Student: The target is an archaeal CggR N-terminal DNA binding domain-containing protein, possibly just one domain of it: MTENRDPVGSLSEDVELLERHISILKTVRENQPVGLIRLSEMTGIPKHRVRYSLKLLEQQGIIHATPDGATVTDRYDGFMNEISRYIDDLAGKIEELRKLL

The starting nanobody is: QVQLQESGGGLVQAGGSLRLSCAASGSSFSIFDMDWDRQAPGKQRELVATIFSESFEEYADSVKGRFTISRDNAKNTVYLQMNSLKPEDTAVYYCNALENKKGDQEEDYWGQGTQVTVSS

This is the structural model for those sequences.
């Protein structure tokens, strides 16, 4: 198994993970209550990755588990706004980095 | 690090019930996500039921309303209660324990399987 020791590989993996969290979270918002199997089908994301996102989002209080599946909490809007700000800041930093090349 | 042993399979008439058990040995049972999968002859293994957090459990559409997954962390055991069994439920049933690590990494452990045969 190839370990990721490349200076840029770790950043790409983190961005992909964030993309999955956002995709799953928005799908929950639009289809709630919704469970693992349906989420995996709707997003095309493998079940084990969906499980990881659901557990993390529940741990952070952004979603809530019910007997019928996941639902978002009142923290959803604030979290999505925070993510939008982080993405805007990151885009600015990436543009500055390109200028150095 | 975790060993799994399924039990409770057998031959049963359609409409009957079985309760499968999966006993785990090793440390840290409570941190694992627990699945029941099944594989019928000539078919791909499919997820039947999962219990993957303190609050999340979910079932394949084909078994919803008939099967119930549960866990007893004090006994290091997960159960599958199977009611209203149909011939199409005939398969080898596997217990699966998953420890998700960051993101795309997971370690999983499988039992040897237990045969369930439902006659018409």
């Amino acid at each position: 198994m190839t370990e990721n020791r490349d200076p840029v590989g770790s950043l790409s993996e983190d961005v992909e993970l964030l993309e999955r969290h956002i995709s799953i979270l928005k799908t929950v918002r639009e289809n709630q209550p919704v469970g693992l199997i349906r989420l995996s089908e709707m997003t095309g994301i493998p079940k084990h990755r969906v499980r990881y996102s659901l557990k993390l989002l529940e741990q952070q209080g952004i979603i809530h588990a019910t007997p019928d599946g996941a639902t978002v909490t009142d923290r959803y809007d604030g979290f999505m706004n925070e993510i939008s700000r982080y993405i805007d800041d990151l885009a600015g930093k990436i543009e500055e980095l390109r200028k150095l090349l | 690090q975790v060993q799994l042993q399924e039990s409770g399979g057998g031959l049963v008439q359609a409409g009957g019930s079985l309760r499968l058990s999966c006993a785990a040995s090793g440390s840290s049972f409570s941190i694992f996500d627990m699945d029941w999968d099944r594989q019928a002859p000539g078919k791909q293994r499919e997820l039947v039921a999962t219990i993957f957090s303190e609050s999340f459990e979910e079932y394949a559409d084909s078994v919803k309303g008939r099967f119930t997954i549960s866990r007893d962390n004090a006994k290091n055991t997960v159960y599958l209660q199977m009611n209203s069994l149909k011939p199409e439920d005939t398969a080898v049933y596997y217990c699966n324990a998953l420890e998700n690590k960051k993101g795309d990494q997971e370690e999983d452990y499988w039992g040897q399987g237990t045969q369930v045969t439902v006659s018409s």

Tutor: Every structure and outcome here is computed, and none is measured.

Student: Numbering sequentially, binder Phe56 lies against target Leu54, Glu58, Ala65 and Ala70, while binder Leu98 grazes target Arg51. Does F56Y/L98R make the binder stickier?

Tutor: No, it is predicted to be less sticky, with no reliable placement on the target. An arginine near target Arg51 may be repelled, but either replacement could be responsible.

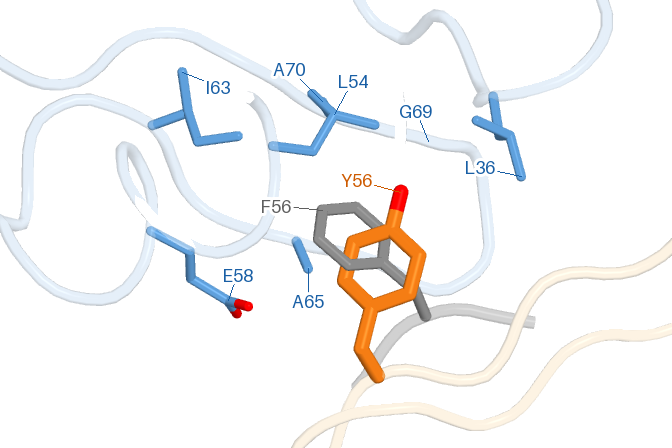
F56Y near target Leu54, Glu58 and Ala65, with the old side chain gray, the new one orange and target residues blue. Dashes in these pictures mark polar contacts in a single prediction; the text counts only contacts that most of the models share.

Student: In CDR2, Thr50 brushes target Leu36 and Arg51, and Phe52 rests on both, plus Leu54 and Lys55. Would T50I/F52M tighten or loosen the grip?

Tutor: Loosen it, by prediction, leaving the binding position uncertain. Losing either the flat ring or the hydroxyl might matter.

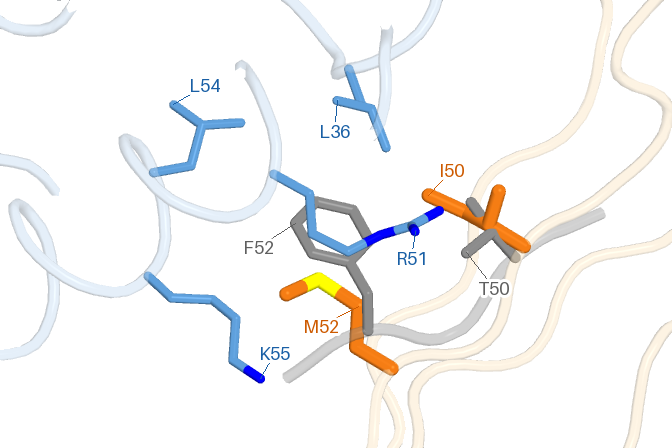
T50I/F52M beside target Leu36, Arg51, Leu54 and Lys55.

Student: In CDR3, Asn100 lightly touches target His48, Arg51, Tyr52 and Lys55, and Glu106 leans on His48. Any binding penalty from N100I/E106Y?

Tutor: None; it's a predicted bonus, and this becomes the best design so far. Ile100 settles against all four residues, Tyr106 keeps the His48 contact, and binder Asp33 gains a salt bridge to target Arg51. Isoleucine plausibly suits the tyrosine ring and the carbon stems of arginine and lysine, though neither replacement is tested alone.

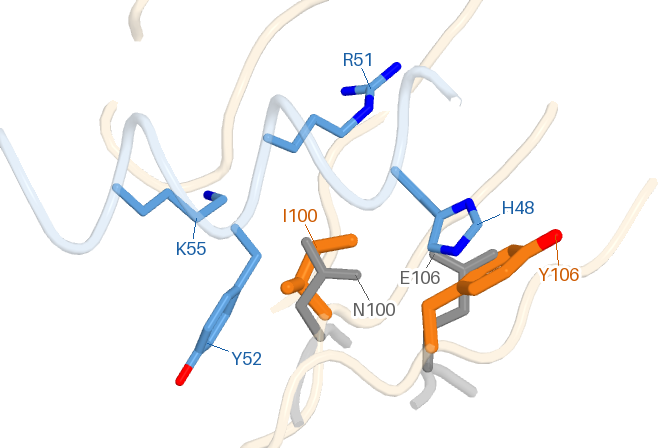
N100I/E106Y with target His48, Arg51, Tyr52 and Lys55.

Student: Binder Glu58 hydrogen-bonds to the backbone of target Leu36 and Ile37, and binder Asp104 forms salt bridges with target Arg20 and Arg49. Does E58L/D104W make that design stickier?

Tutor: No, far less sticky in the model, which finds no dependable arrangement. Neither new side chain can supply those polar links, which may explain it.

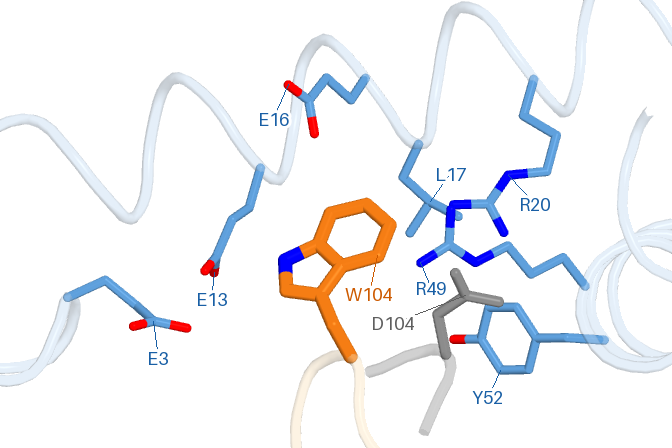
D104W, overlaid on the earlier pose, near target Leu17, Arg20 and Arg49.

Student: Binder Phe56 now sits against target Ala65 and Gly69. What would F56L do to the grip?

Tutor: It is expected to loosen it. Leucine only skims target Pro67, perhaps covering this loop less well than a ring does.

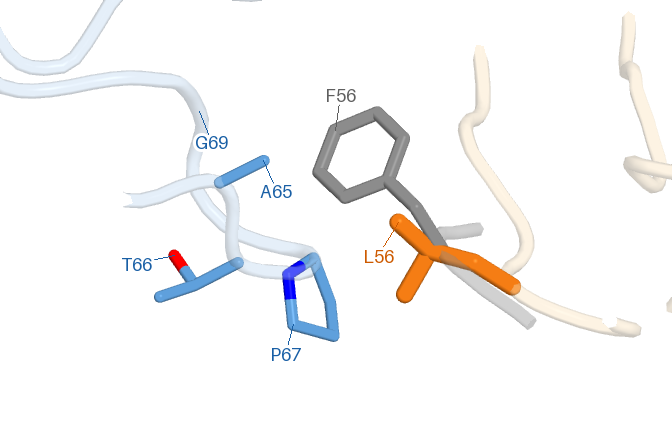
F56L beside target Ala65, Pro67 and Gly69.

Student: Is there a penalty for D104F alone, replacing the aspartate paired with target Arg20 and Arg49?

Tutor: Yes, a large predicted penalty, with no trustworthy docking. The ring apparently cannot compensate for the salt bridges in this highly charged patch.

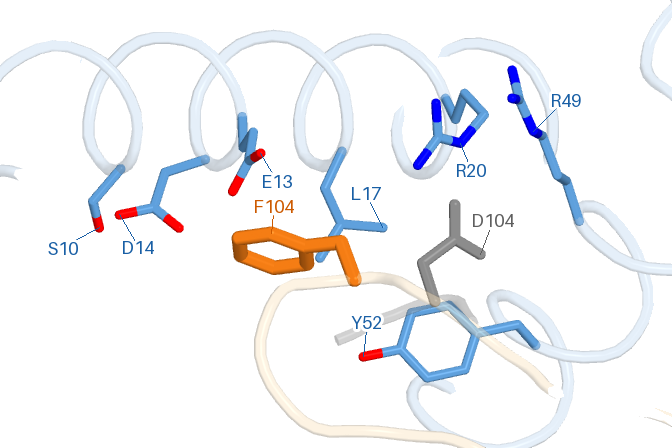
D104F among target Asp14, Leu17, Arg20 and Arg49.

Student: And does D104K, at that same arginine-paired position, make the binder stickier?

Tutor: Yes, stickier by prediction, making it the best design so far. The binder shifts, and Lys104 pairs with target Asp14 while lying along Leu17 and Tyr52. Binder Asp35 and Asp37 gain salt bridges to target Lys47, although hydrogen bonds to Arg51 and Lys55 disappear and binder Glu54 approaches target Glu58. The patch offers both charges, so position 104 seems to need a charged partner, with lysine adding nonpolar contact.

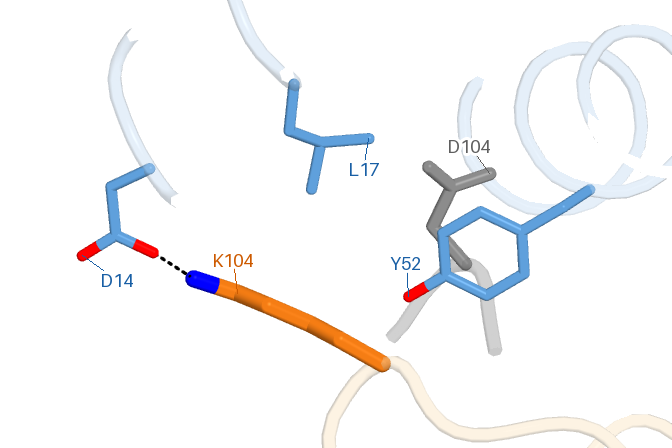
D104K with target Asp14, Leu17 and Tyr52, the old binder overlaid on the new pose.

Student: After that shift, binder Phe56 rests on target Thr66 and Pro67. Would F56L tighten or loosen the grip here?

Tutor: Loosen it, the model suggests. Leucine still contacts target Ala65 and Pro67, so the contacts explain little, though aromatic rings often sit well against proline.

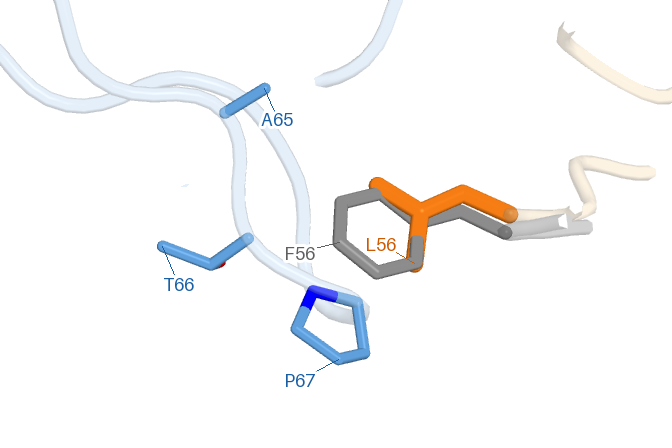
F56L with target Ala65, Thr66 and Pro67.

Student: Gly103, in CDR3, has no lasting contact with the target. Any penalty from G103E?

Tutor: Yes, a large computed one, and the binder has no clear placement. Glycine may permit a backbone bend or a close approach that glutamate hinders.

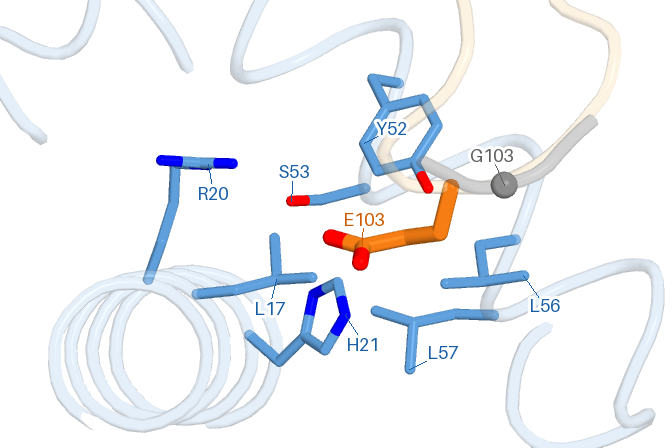
G103E, overlaid on the earlier pose, near target Leu17, Arg20 and Tyr52.

Student: Binder Glu54 forms a salt bridge with target Lys55 but lies near target Glu58, while binder Ser55 makes no steady contact. Does E54S/S55G make it stickier?

Tutor: Yes, it is predicted to be stickier and becomes the best design so far. Neither new residue holds a contact. Relieving repulsion may outweigh the lost salt bridge, or glycine may ease the CDR2 turn; this design cannot separate the two.

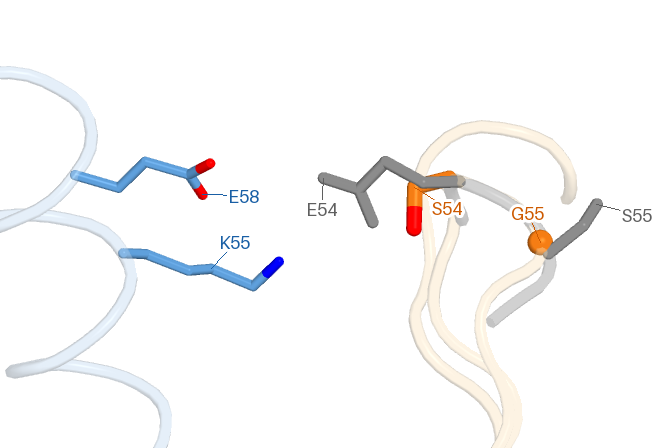
E54S/S55G near target Lys55 and Glu58.

Student: Binder Glu57 grazes target Pro67, and Gly103 has no steady partner. Would E57A/G103E tighten or loosen the grip?

Tutor: The prediction is a looser grip. Ala57 still brushes Pro67, and Glu103 just reaches target Leu17 and Tyr52. Losing the glycine is a suspect, given its earlier result, but Ala57 may contribute.

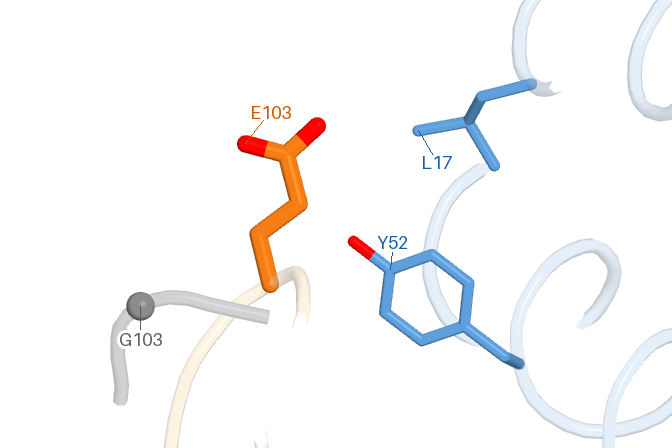
G103E near target Leu17 and Tyr52, the old binder overlaid on the new pose.

Student: Binder Lys102 has no steady contact, while Lys104 pairs with target Asp14 and lies against Leu17. Any penalty from K102T/K104D?

Tutor: Yes, a heavy predicted penalty, with the docking unresolved. Aspartate could repel Asp14 in this arrangement, though it was accommodated in earlier designs, and losing Lys102 may also count.

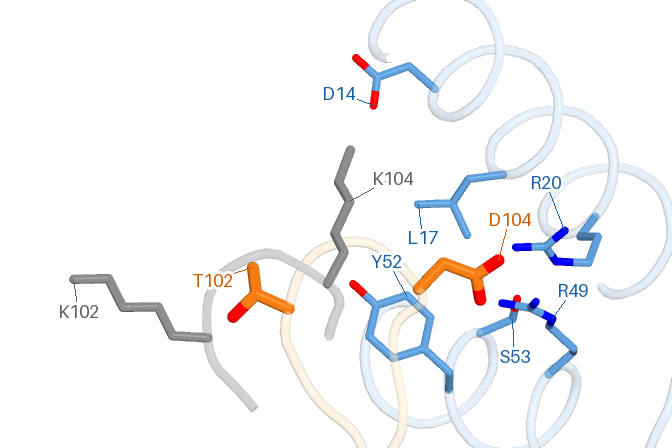
K102T/K104D, overlaid on the earlier pose, near target Asp14, Leu17 and Arg20.

Student: Binder Phe56 currently covers target Ala65, Thr66 and Pro67. Does F56L make this version stickier?

Tutor: No, less sticky in the model. Leucine keeps all three contacts, and binder Thr50 gains a hydrogen bond to target Arg51, so the contacts don't explain the loss.

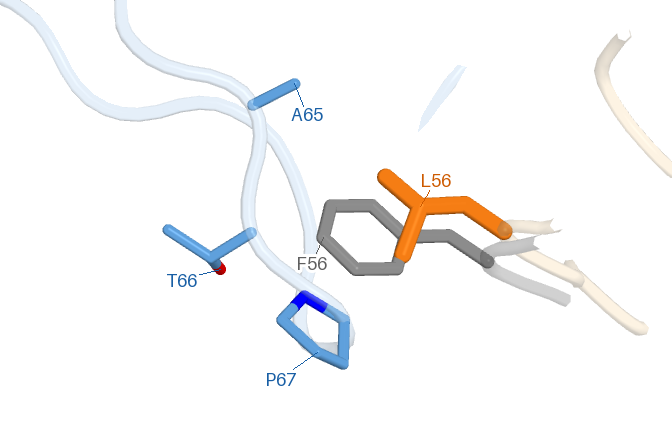
F56L against target Ala65, Thr66 and Pro67.

Student: Would E57V, at the binder glutamate that skims target Pro67, tighten or loosen the grip?

Tutor: It is predicted to loosen it greatly. Val57 makes no steady contact and the binder shifts. Binder Asn96 loses its hydrogen bonds to target Lys47 and His48, and binder Leu98 leaves His48. Glu57 may therefore support the overall orientation indirectly.

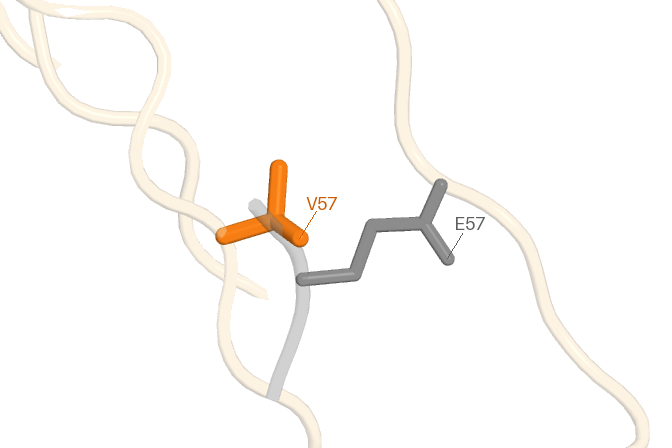
E57V, with no target residue close enough to draw.

Student: Binder Glu58 lies along target Gly35 to Ile37 and hydrogen-bonds to the backbone of Leu36, Ile37 and Arg38. Gly103 has no regular contact. Any penalty from E58G/G103E?

Tutor: Yes, a large one is predicted. Gly58 merely brushes Ile37, the binder moves, and its salt bridges to target Lys47 vanish. Glu103 does pair with target Arg20 and contact Leu17, Arg49 and Tyr52. Those gains probably cannot replace the backbone anchor, though Glu103 may itself be costly.

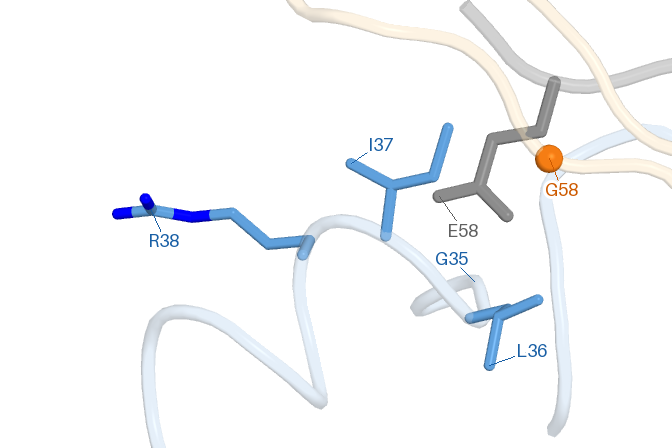
E58G beside target Gly35, Leu36, Ile37 and Arg38.

Student: Does E57A/K104D make the binder stickier, given Glu57's light touch on target Pro67 and Lys104's hold on target Asp14 and Leu17?

Tutor: No, far less sticky by prediction, with no convincing placement. Both designs that restore Asp104 fare much worse, which points toward losing the lysine, although each carries a second replacement.

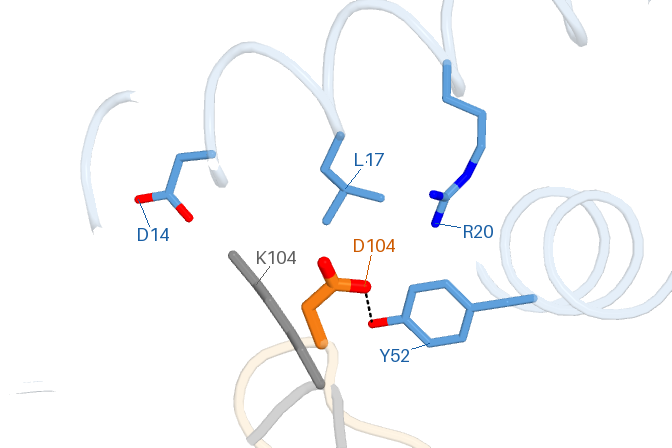
K104D near target Asp14, Leu17, Arg20 and Tyr52.

Student: Binder Ser53 grazes target Lys55, and Phe56 covers target Ala65 to Pro67. Would S53G/F56S tighten or loosen the grip?

Tutor: Loosen it, according to the model. Gly53 has no steady contact, and Ser56 only brushes Pro67. Losing the ring is a plausible cause, consistent with the leucine results, but Gly53 is not tested alone.

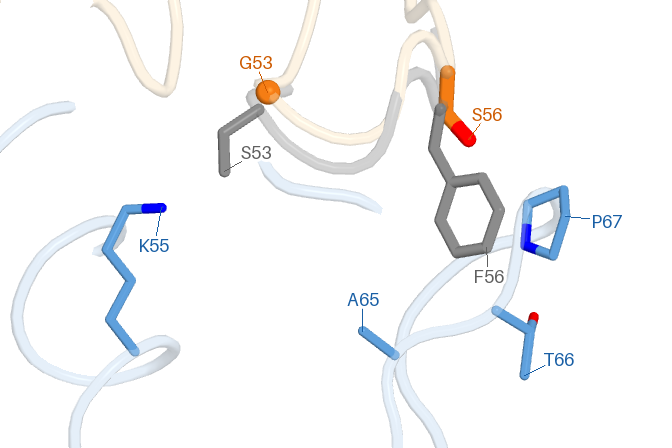
S53G/F56S near target Lys55, Ala65, Thr66 and Pro67.

Student: Which design is best overall?

Tutor: The one carrying N100I/E106Y, D104K and E54S/S55G: QVQLQESGGGLVQAGGSLRLSCAASGSSFSIFDMDWDRQAPGKQRELVATIFSSGFEEYADSVKGRFTISRDNAKNTVYLQMNSLKPEDTAVYYCNALEIKKGKQYEDYWGQGTQVTVSS

It is predicted to bind far better than the starting nanobody, with moderate confidence in its modelled interface.

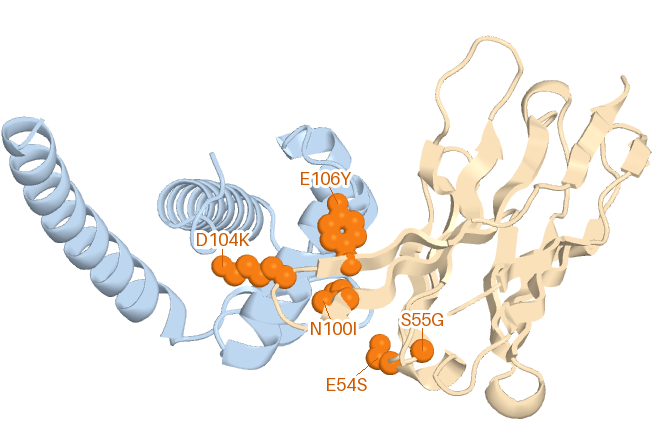
The final complex, with the target pale blue, the binder pale orange and side chains that differ from the start as orange spheres.

Student: So what does this target want from a binder?

Tutor: The predictions favor acidic side chains facing its basic helix. Binder Asp33 pairs with target Arg51 and Lys55, Asp35 with Lys47 and Arg51, and Asp37 with Lys47. Binder Glu58 grips the backbone of target Leu36 to Arg38, while binder Asn96 and Asp108 hydrogen-bond to target His48.

Around these, they favor nonpolar cover: binder Leu47 on target Ile37, Phe52 on Leu36, Phe56 on Ala65 to Pro67, Leu98 on His48 and Arg51, and Ile100 on Tyr52 and Lys55. Binder position 104 does best with lysine, reaching target Asp14 and lying against Leu17.

They disfavor smaller side chains at binder position 56, valine at 57, glutamate at 103 and aromatic rings at 104. Less certainly, since these replacements come in pairs, they argue against removing binder Glu58 or keeping an acid at binder position 54, near the target's own Glu58.